# An antibody Fv against the ferredoxin domain of phenylacetyl-CoA epoxidase

The surface this antibody covers is made of several strands, their adjoining loops and a short stretch of helix, with charged side chains lying beside hydrophobic ones. It belongs to the 2Fe-2S ferredoxin-type domain of 1,2-phenylacetyl-CoA epoxidase subunit E, from Escherichia coli.

Target sequence: QKVTVRQDGRDREIVLNADDESILDAALRQGADLPYACKGGVCATCKCKVLRGKVAMETNYSLEPDELAAGYVLSCQALPLTSDVVVDFDAKG

Starting Fv: VH: QVQLQESGPGLVKPSETLSLTCTVSGFSVDSFELHWVRQAPGKGLEWLGVIWLDGVTGYNTPFTSRLTISVDTSKNQFSLKLSSVTAADTAVYYCARDNPLEGLHWGQGTLVTVSS VL: EIVLTQSPDFQSVTPKEKVTITCRASQSVGIAPHWYQQKPDQSPKLLIKHASTLDSGIPSRFSGSGSGTDFTLTINSLEAEDAATYYCQQKHGTPPTFGQGTKLEIK

Folding the sequences together gives this model.
Amino acid sequence: QKVTVRQDGRDREIVLNADDESILDAALRQGADLPYACKGGVCATCKCKVLRGKVAMETNYSLEPDELAAGYVLSCQALPLTSDVVVDFDAKG
Amino acid sequence: QVQLQESGPGLVKPSETLSLTCTVSGFSVDSFELHWVRQAPGKGLEWLGVIWLDGVTGYNTPFTSRLTISVDTSKNQFSLKLSSVTAADTAVYYCARDNPLEGLHWGQGTLVTVSS
Amino acid sequence: EIVLTQSPDFQSVTPKEKVTITCRASQSVGIAPHWYQQKPDQSPKLLIKHASTLDSGIPSRFSGSGSGTDFTLTINSLEAEDAATYYCQQKHGTPPTFGQGTKLEIK
């Protein structure tokens, strides 16, 4: 599974292995400098906006309904379900 | 709550341009993938195209020369234009929003008949 | 392009029966497929997301399963209101595609 991660106006392709528990974990393993704190879904530090594709998100105790309605997900809880996923860490919020 | 509503002329003459607008509420048009799908009478669903959040469009191959999808964020609307229509373009047209955590949420659909 | 082929195209069914509809993809699509129900003169309604997850408000008699290329939608105890056309959809690749549909009618 591949995910495009957008940060600082640049795109990086991240490859997920079977052992990766989230988009965030895979990106960090591949040297990306992405924001996080809890990795448990209780804070919004790993928040990103999904620009394309679909993801499964396991736990969300921090994103409010209006943030979900604006297309945000927690990268520390999300795994790609489609081959075209693009996530954006530059979106404000 | 999320709602999508198609609007536009129900009758279009052959060779003219079919133009439809989808008005949405409960979300912003710049926050999700937006799709158009049609269904000819008695037939299955046919995907027409998508506009992504960054404004890039993707069109189904048979429609690449005739189809334009656009968004107007100030009106919270997105639109479809299909040029050079024939009777084969007679269908119910649906707009839809694609949530990255869910499937499509569909509008009510509007019938467009192409006839002289 | 990924082709989705549903079986059967049509089935006449009796209430309380268990009904199984299949969707076969021309290449692997993981667990990306969704299932939609469309009643006459209505827009499609999401039933199952990501192969097996019921959408909110969908009765538990509906279930989905499968991964890779072979997927099923099951209605465990058919009710008269379940007479509709059912579509699978994949969005694993571009373009997204739908199966040709399976129409269920009540005997």
């Amino acid at each position: 599974q591949k995910v495009t991660v957008r940060q600082d106006g640049r795109d990086r392709e991240i490859v997920l292995n079977a052992d990766d528990e989230s988009i965030l974990d895979a990106a960090l393993r591949q040297g990306a400098d992405l924001p996080y704190a809890c990795k448990g879904g209780v804070c919004a530090t790993c928040k990103c906006k999904v620009l394309r594709g679909k993801v499964a998100m396991e736990t969300n105790y921090s994103l409010e309904p209006d943030e979900l309605a604006a297309g945000y997900v927690l990268s520390c809880q999300a795994l790609p379900l489609t081959s075209d996923v693009v996530v954006d860490f530059d979106a404000k919020g | 709550q999320v709602q999508l509503q198609e609007s536009g002329p129900g009758l279009v003459k052959p060779s003219e341009t079919l133009s439809l607008t989808c008005t949405v509420s409960g979300f912003s048009v710049d926050s999700f993938e937006l799709h158009w799908v049609r269904q000819a009478p008695g037939k299955g669903l046919e995907w027409l195209g998508v506009i992504w959040l960054d404004g890039v469009t993707g069109y189904n191959t048979p429609f690449t020369s005739r189809l334009t999808i656009s968004v107007d964020t100030s009106k919270n609307q997105f639109s479809l234009k299909l040029s050079s229509v024939t009777a084969a373009d007679t269908a119910v047209y649906y707009c839809a929003r694609d949530n990255p955590l869910e499937g499509l949420h569909w509008g009510q659909g509007t019938l467009v008949t192409v006839s002289s | 392009e990924i082709v989705l082929t549903q079986s059967p195209d049509f089935q006449s069914v009796t209430p309380k029966e268990k009904v199984t509809i299949t969707c076969r993809a021309s290449q692997s699509v993981g667990i990306a497929p969704h299932w939609y129900q469309q009643k006459p003169d209505q827009s499609p309604k999401l039933l199952i997301k990501h192969a097996s997850t019921l959408d909110s408000g969908i009765p538990s008699r509906f279930s989905g399963s499968g991964s890779g290329t072979d997927f099923t939608l099951t209605i465990n105890s058919l009710e008269a209101e379940d007479a509709a056309t059912y579509y699978c959809q994949q969005k694993h690749g571009t373009p997204p595609t739908f199966g040709q549909g399976t129409k269920l009618e009540i005997k």

Both the structures and the changes in binding are computed predictions, not measurements. Numbering runs sequentially along each chain, with no antibody scheme applied. Antibody residues are marked heavy or light, and unmarked residues are the target's. Each mutant is built on and compared with the template, meaning the best design so far.

## The heavy loops around Arg52 and Lys54

Introduced into the starting Fv, heavy Trp52Ile/Asn99Tyr/Glu102Gln is a large setback for predicted binding. In the template, heavy Trp52 lies against Arg52, while heavy Asn99 and heavy Glu102 hydrogen-bond to Lys54 through their backbones. An indole suits the flat cationic end of arginine, so losing it may matter, but the mutant has no reliable pose in which to check.

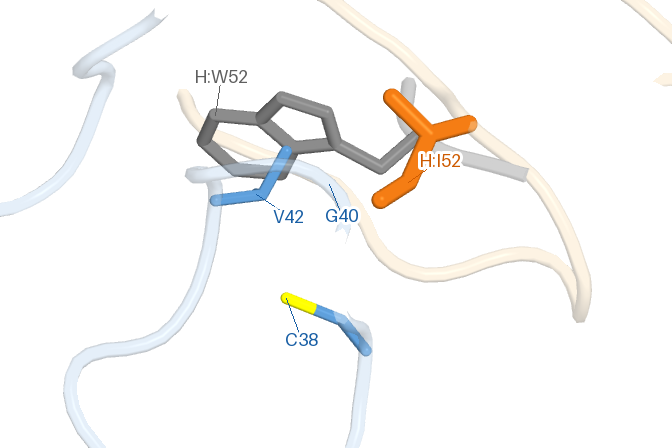
Heavy Trp52Ile near Cys38, Gly40 and Val42, with the old binder laid onto the new pose, the old side chain gray, the new one orange and target residues blue. Each close-up shows one of several predicted models, with close polar atoms joined by dashes; some don't hold up in repeat predictions, and the text doesn't count them.

The heavy Glu33Asn/Trp52Tyr/Gly103Trp mutant should bind less avidly than the template, by prediction. Heavy Glu33 hydrogen-bonds to the Gly53 backbone and sits near Asp84, while heavy Gly103 only grazes Lys54. The swaps remove a charge, shrink the ring against Arg52 and add bulk beside Lys54. The new placement is uncertain, and their effects cannot be separated.

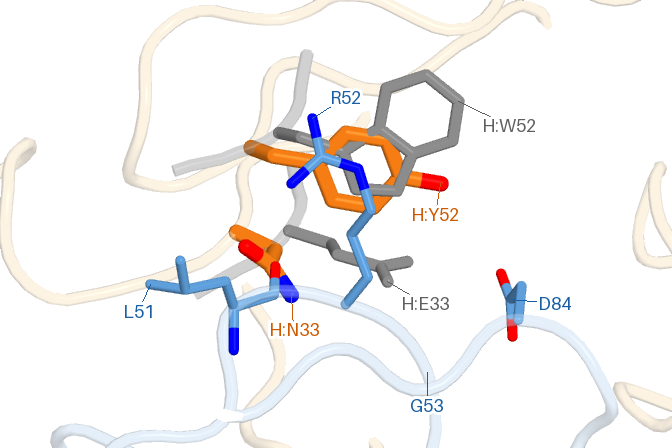
Heavy Trp52Tyr and heavy Glu33Asn with Leu51, Arg52, Gly53 and Asp84.

For heavy Trp52Tyr/Leu53Trp/Asp54Glu/Leu101Asn, computed affinity falls sharply. In the template, heavy Leu53 rests on Lys49 and Leu51, heavy Asp54 forms a salt bridge with Arg52, and heavy Leu101 covers Val55, Met57 and Val73. A polar asparagine seems a poor match for that greasy patch, although without a dependable pose the remodelled CDR-H2 is equally suspect.

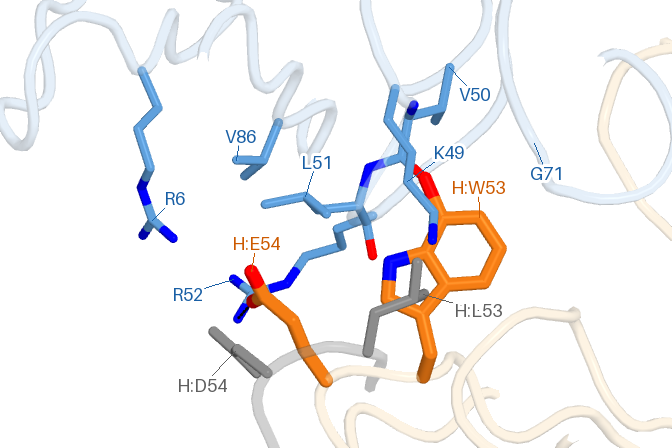
Heavy Leu53Trp and heavy Asp54Glu with Arg6, Lys49, Leu51 and Arg52.

## CDR-H3 and CDR-L3

In silico, the affinity of heavy Ser31Thr/Asp98Glu/Pro100Asp with light His92Ser declines steeply. Beforehand, heavy Ser31 touches Ala70, heavy Asp98 pairs with Lys54, and light His92 makes backbone hydrogen bonds with Ser83. Heavy Pro100 sits on Val50 and shares a main-chain hydrogen bond with Val55. Burying a carboxylate there could be costly, but the mutant cannot be placed well enough to tell.

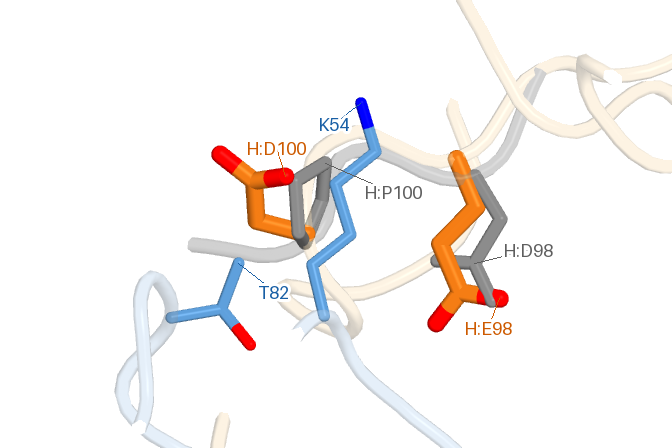
Heavy Pro100Asp and heavy Asp98Glu with Lys54 and Thr82, the old binder laid onto the new pose.

If the template acquires heavy Pro100Ile alone, the complex is expected to be less stable. Isoleucine is hydrophobic enough for Val50, yet no trustworthy pose emerges. Perhaps, in this background, the proline ring helps hold CDR-H3 in position for its backbone bond to Val55.

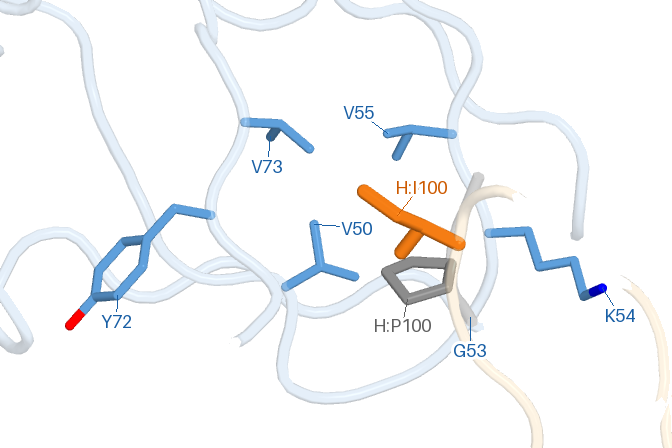
Heavy Pro100Ile with Val50, Lys54, Val55 and Val73.

Light Lys91Gln is a neutral change for predicted binding and is not kept. The lysine only brushes Gly53, Lys54, Thr82 and Asp84, whereas glutamine hydrogen-bonds to Lys54. Among other small rearrangements, light His34 and light His50 lose their packing against Lys54, which may cancel the gain.

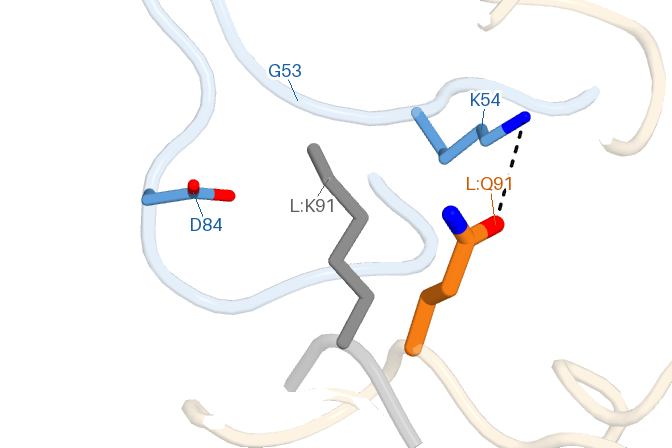
Light Lys91Gln with Gly53, Lys54 and Asp84.

## CDR-H1 and CDR-L1

The heavy Gly26Ile mutant is predicted to bind less avidly than the template. This glycine scarcely reaches Ala69 and the mutant's pose is unresolved, so contacts do not explain the result. Glycine may allow a loop conformation that a branched residue resists.

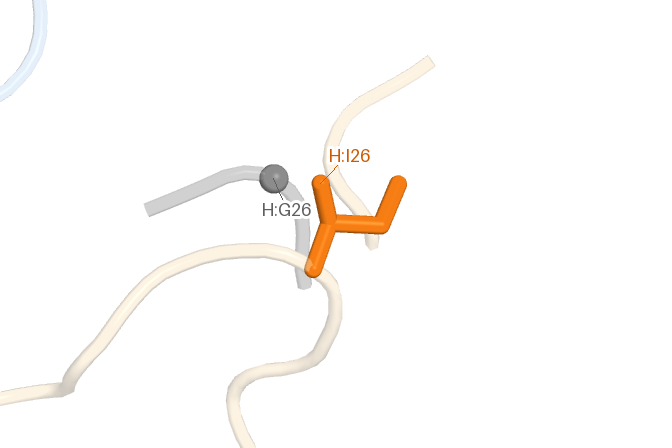
Heavy Gly26Ile, with no target residue close enough to be drawn.

For heavy Asp98Gln with light Ile31Trp/His34Gly, modelled affinity falls. The template holds Lys54 with the heavy Asp98 salt bridge and packing from light His34, while light Ile31 leans on Leu81. Glutamine has no charge and glycine no side chain, so a looser grip on Lys54 is plausible, though the new contacts are uncertain.

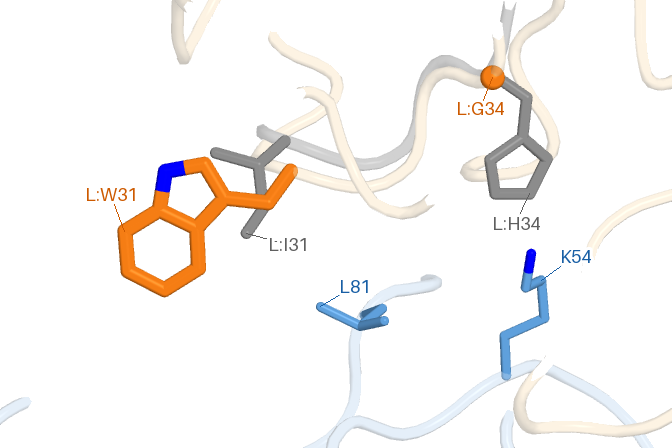
Light Ile31Trp and light His34Gly with Lys54 and Leu81.

In silico, heavy Glu33Tyr improves affinity greatly, and this mutant becomes the template. The glutamate bonds to the Gly53 backbone but brings its negative charge close to Asp84. Tyrosine removes that pairing, lays its ring against Leu51, Arg52 and Gly53, and hydrogen-bonds to the backbone at Val50, Arg52 and Gly53. CDR-H2 engages further too: heavy Leu53 gains a main-chain bond with Leu51, and heavy Asp54 and heavy Val56 pack against Arg52. Some packing on Gly71 and Lys54 is lost, but the closer fit and relief of repulsion probably outweigh it.

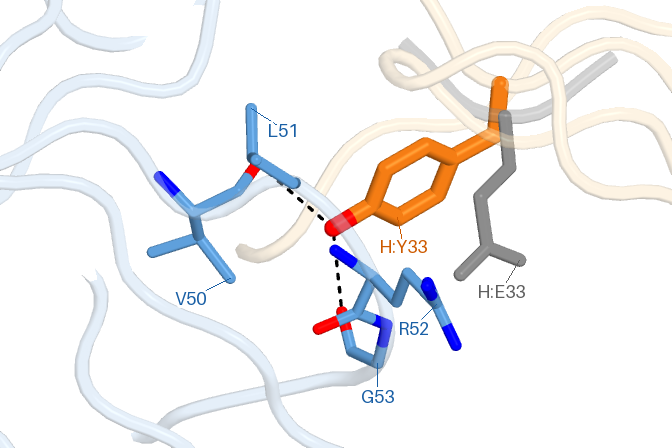
Heavy Glu33Tyr with Val50, Leu51, Arg52 and Gly53.

## From Leu51 across to the Ser83 loop

With heavy Leu53Tyr/Glu102Trp and light His92Ser, the complex is predicted to be far less stable. In the template, heavy Leu53 contacts Lys49 and Leu51, the heavy Glu102 backbone bonds to Lys54, and light His92 now bonds to the Leu81 backbone. The larger rings may crowd these close approaches, but there is no credible pose to confirm it.

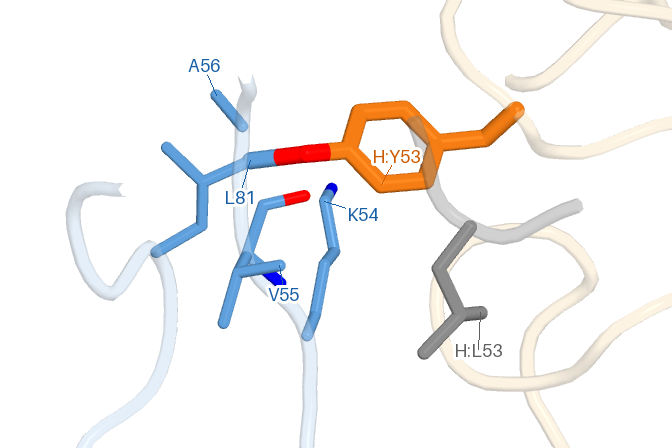
Heavy Leu53Tyr with Lys54, Val55, Ala56 and Leu81, the old binder laid onto the new pose.

Heavy Asp30Ser/Leu101Phe with light Lys91Asp/His92Tyr is an improvement for predicted binding, and all four swaps carry forward. Light Lys91, by now pressed against the similarly charged Lys54, gives way to an aspartate that forms a salt bridge with it. Light Tyr92 lies on Thr82 and Ser83, makes backbone bonds with Ser83 and hydrogen-bonds to Gln1. Heavy Phe101 keeps the leucine's contacts with Val55, Leu68 and Val73 but not Met57, and heavy position 30 has no lasting contact either way. The charge reversal is an attractive explanation, but no mutant isolates it.

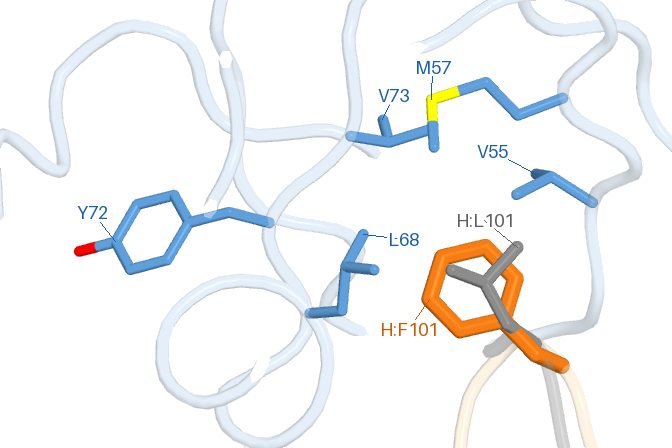
Heavy Leu101Phe with Val55, Met57, Leu68 and Val73.

## The Val50 patch and the Arg52 edge

The heavy Pro100Leu mutant is expected to bind about as well as the template, which stays unchanged. Leucine preserves the proline's packing on Val50 and Gly71 and its main-chain bond with Val55. Proline is therefore apparently dispensable here. The contrast with isoleucine could reflect either side-chain shape or the different template.

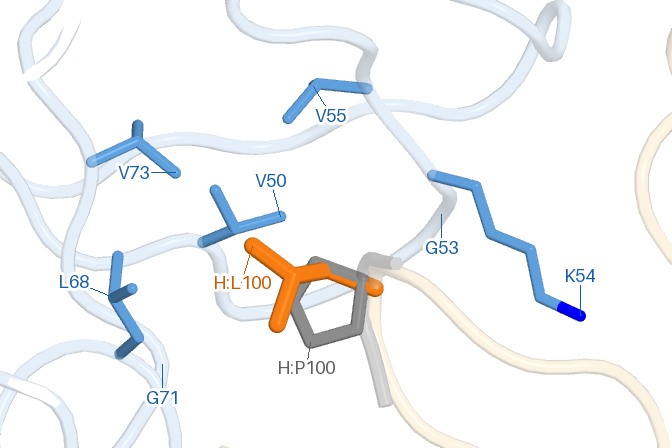
Heavy Pro100Leu with Val50, Val55, Gly71 and Val73.

For heavy Trp52Glu/Glu102Gln with light His50Ile, computed affinity falls. Heavy Gln102 retains the backbone bond to Lys54, and light Ile50 touches Leu81 as the histidine does. Heavy Glu52 still meets Arg52, but it replaces a broad ring with an acid close to Asp84. That makes it the likeliest cause: a carboxylate beside this arginine must also live with the arginine's neighbours.

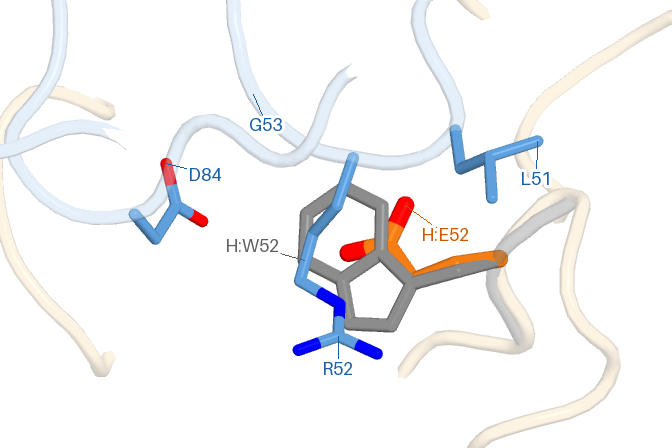
Heavy Trp52Glu with Leu51, Arg52, Gly53 and Asp84.

In silico, the affinity of heavy Tyr33Trp/Trp52Lys/Pro100Tyr with light His34Asp declines severely. The pose shifts, and heavy Trp33 touches only Lys54, giving up the tyrosine's hold on Leu51 through Gly53. Heavy Lys52 leaves Arg52, perhaps repelled, and heavy Leu53 and heavy Asp54 come away from Leu51. Light Asp34 makes no steady contact where the histidine grazed Lys54. Heavy Tyr100 keeps the proline's contacts, so the damage seems centred on heavy positions 33 and 52.

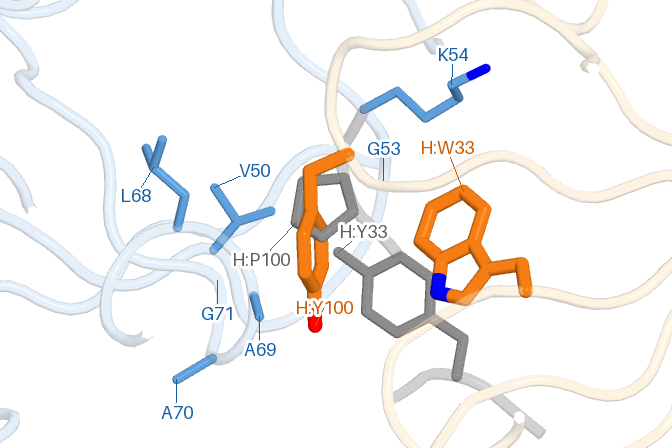
Heavy Pro100Tyr and heavy Tyr33Trp with Val50, Gly53, Lys54 and Gly71.

Once the binder acquires heavy Ser31Asp/Pro100Val and light Pro33Leu, the modelled complex is slightly more stable, and this becomes the template. Heavy Asp31 settles on Ala70, which the serine by now only skims. Heavy Val100 packs against Val50, Lys54 and Val55, without the proline's Gly71 contact or backbone bond. Next door, heavy Phe101 trades Val55 for Met57, while light position 33 stays out of steady contact. The small gain cannot be assigned to any one swap.

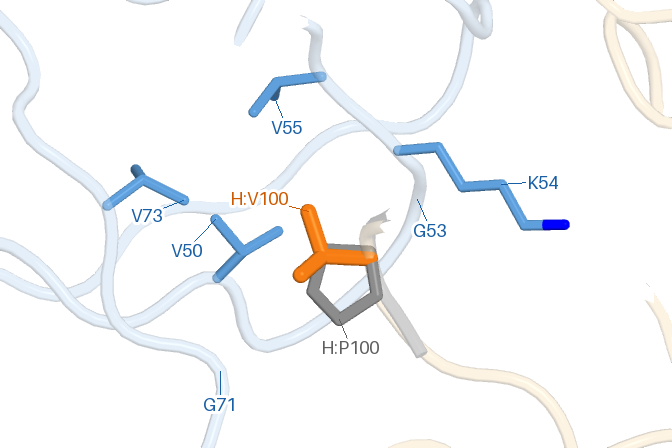
Heavy Pro100Val with Val50, Lys54, Val55 and Gly71.

Heavy Tyr33Gln/Val56Ala/Glu102Asp is a setback for predicted binding. Heavy Gln33 keeps the Gly53 hydrogen bond and the Arg52 contact but loses the ring's packing on Leu51 and Gly53. Heavy Ala56 hardly reaches Arg52, where the valine rested, and heavy Asp102 preserves the backbone bond to Lys54. The lost packing seems to outweigh gains elsewhere, including a salt bridge from heavy Asp31 to Lys49.

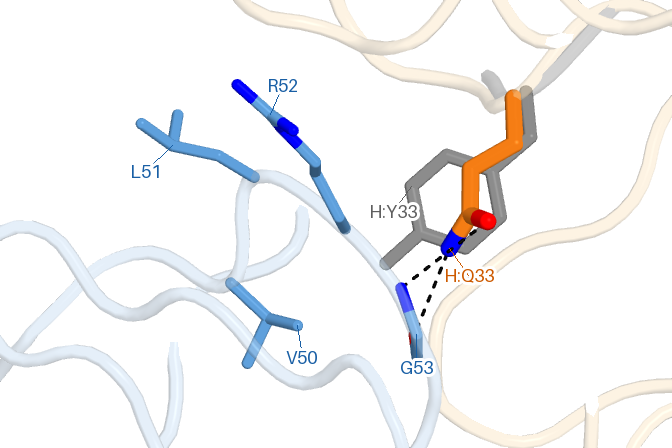
Heavy Tyr33Gln with Val50, Leu51, Arg52 and Gly53.

## The whole interface

The best design carries heavy Asp30Ser/Ser31Asp/Glu33Tyr/Pro100Val/Leu101Phe and light Pro33Leu/Lys91Asp/His92Tyr. It is predicted to bind far better than the starting Fv, through a confidently modelled interface.

Final Fv: VH: QVQLQESGPGLVKPSETLSLTCTVSGFSVSDFYLHWVRQAPGKGLEWLGVIWLDGVTGYNTPFTSRLTISVDTSKNQFSLKLSSVTAADTAVYYCARDNVFEGLHWGQGTLVTVSS VL: EIVLTQSPDFQSVTPKEKVTITCRASQSVGIALHWYQQKPDQSPKLLIKHASTLDSGIPSRFSGSGSGTDFTLTINSLEAEDAATYYCQQDYGTPPTFGQGTKLEIK

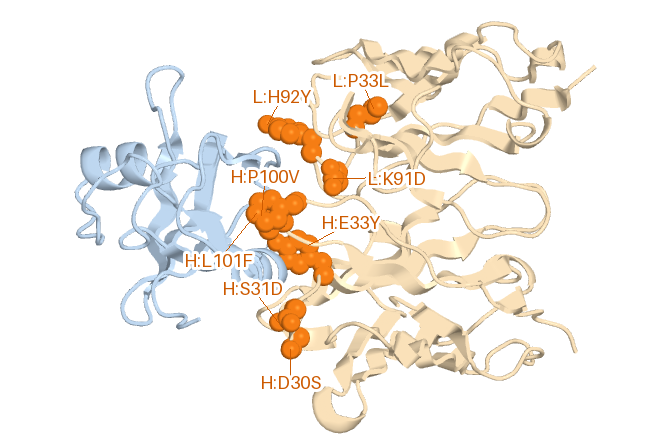
The final complex, with the target pale blue, the binder pale orange and side chains that differ from the start as orange spheres.

The predictions favor a binder that closely covers the stretch from Val50 to Val55. The clearest preference is tyrosine at heavy 33, which combines ring packing with a hydrogen bond to the Gly53 backbone. Beside it, heavy Leu53 pairs with Leu51, and Arg52 is met by an aromatic ring at heavy 52, an acid at heavy 54 and valine at heavy 56. Lys54 takes acids at heavy 98 and light 91.

Hydrophobic residues at heavy 100 and 101 suit the surface from Val50 to Met57, Leu68 and Val73, while light Ile31 and light Tyr92 cover Leu81 through Ser83. Most of these assignments rest on contacts and combined swaps, so they are less certain than the one at heavy 33.

The predictions argue against acids at heavy 33 or 52 near Asp84, a positive charge against Lys54, small polar residues on the hydrophobic patch, and trimming the packing around Arg52. They also favor keeping heavy Gly26 over a bulky isoleucine, even though it hardly meets the target.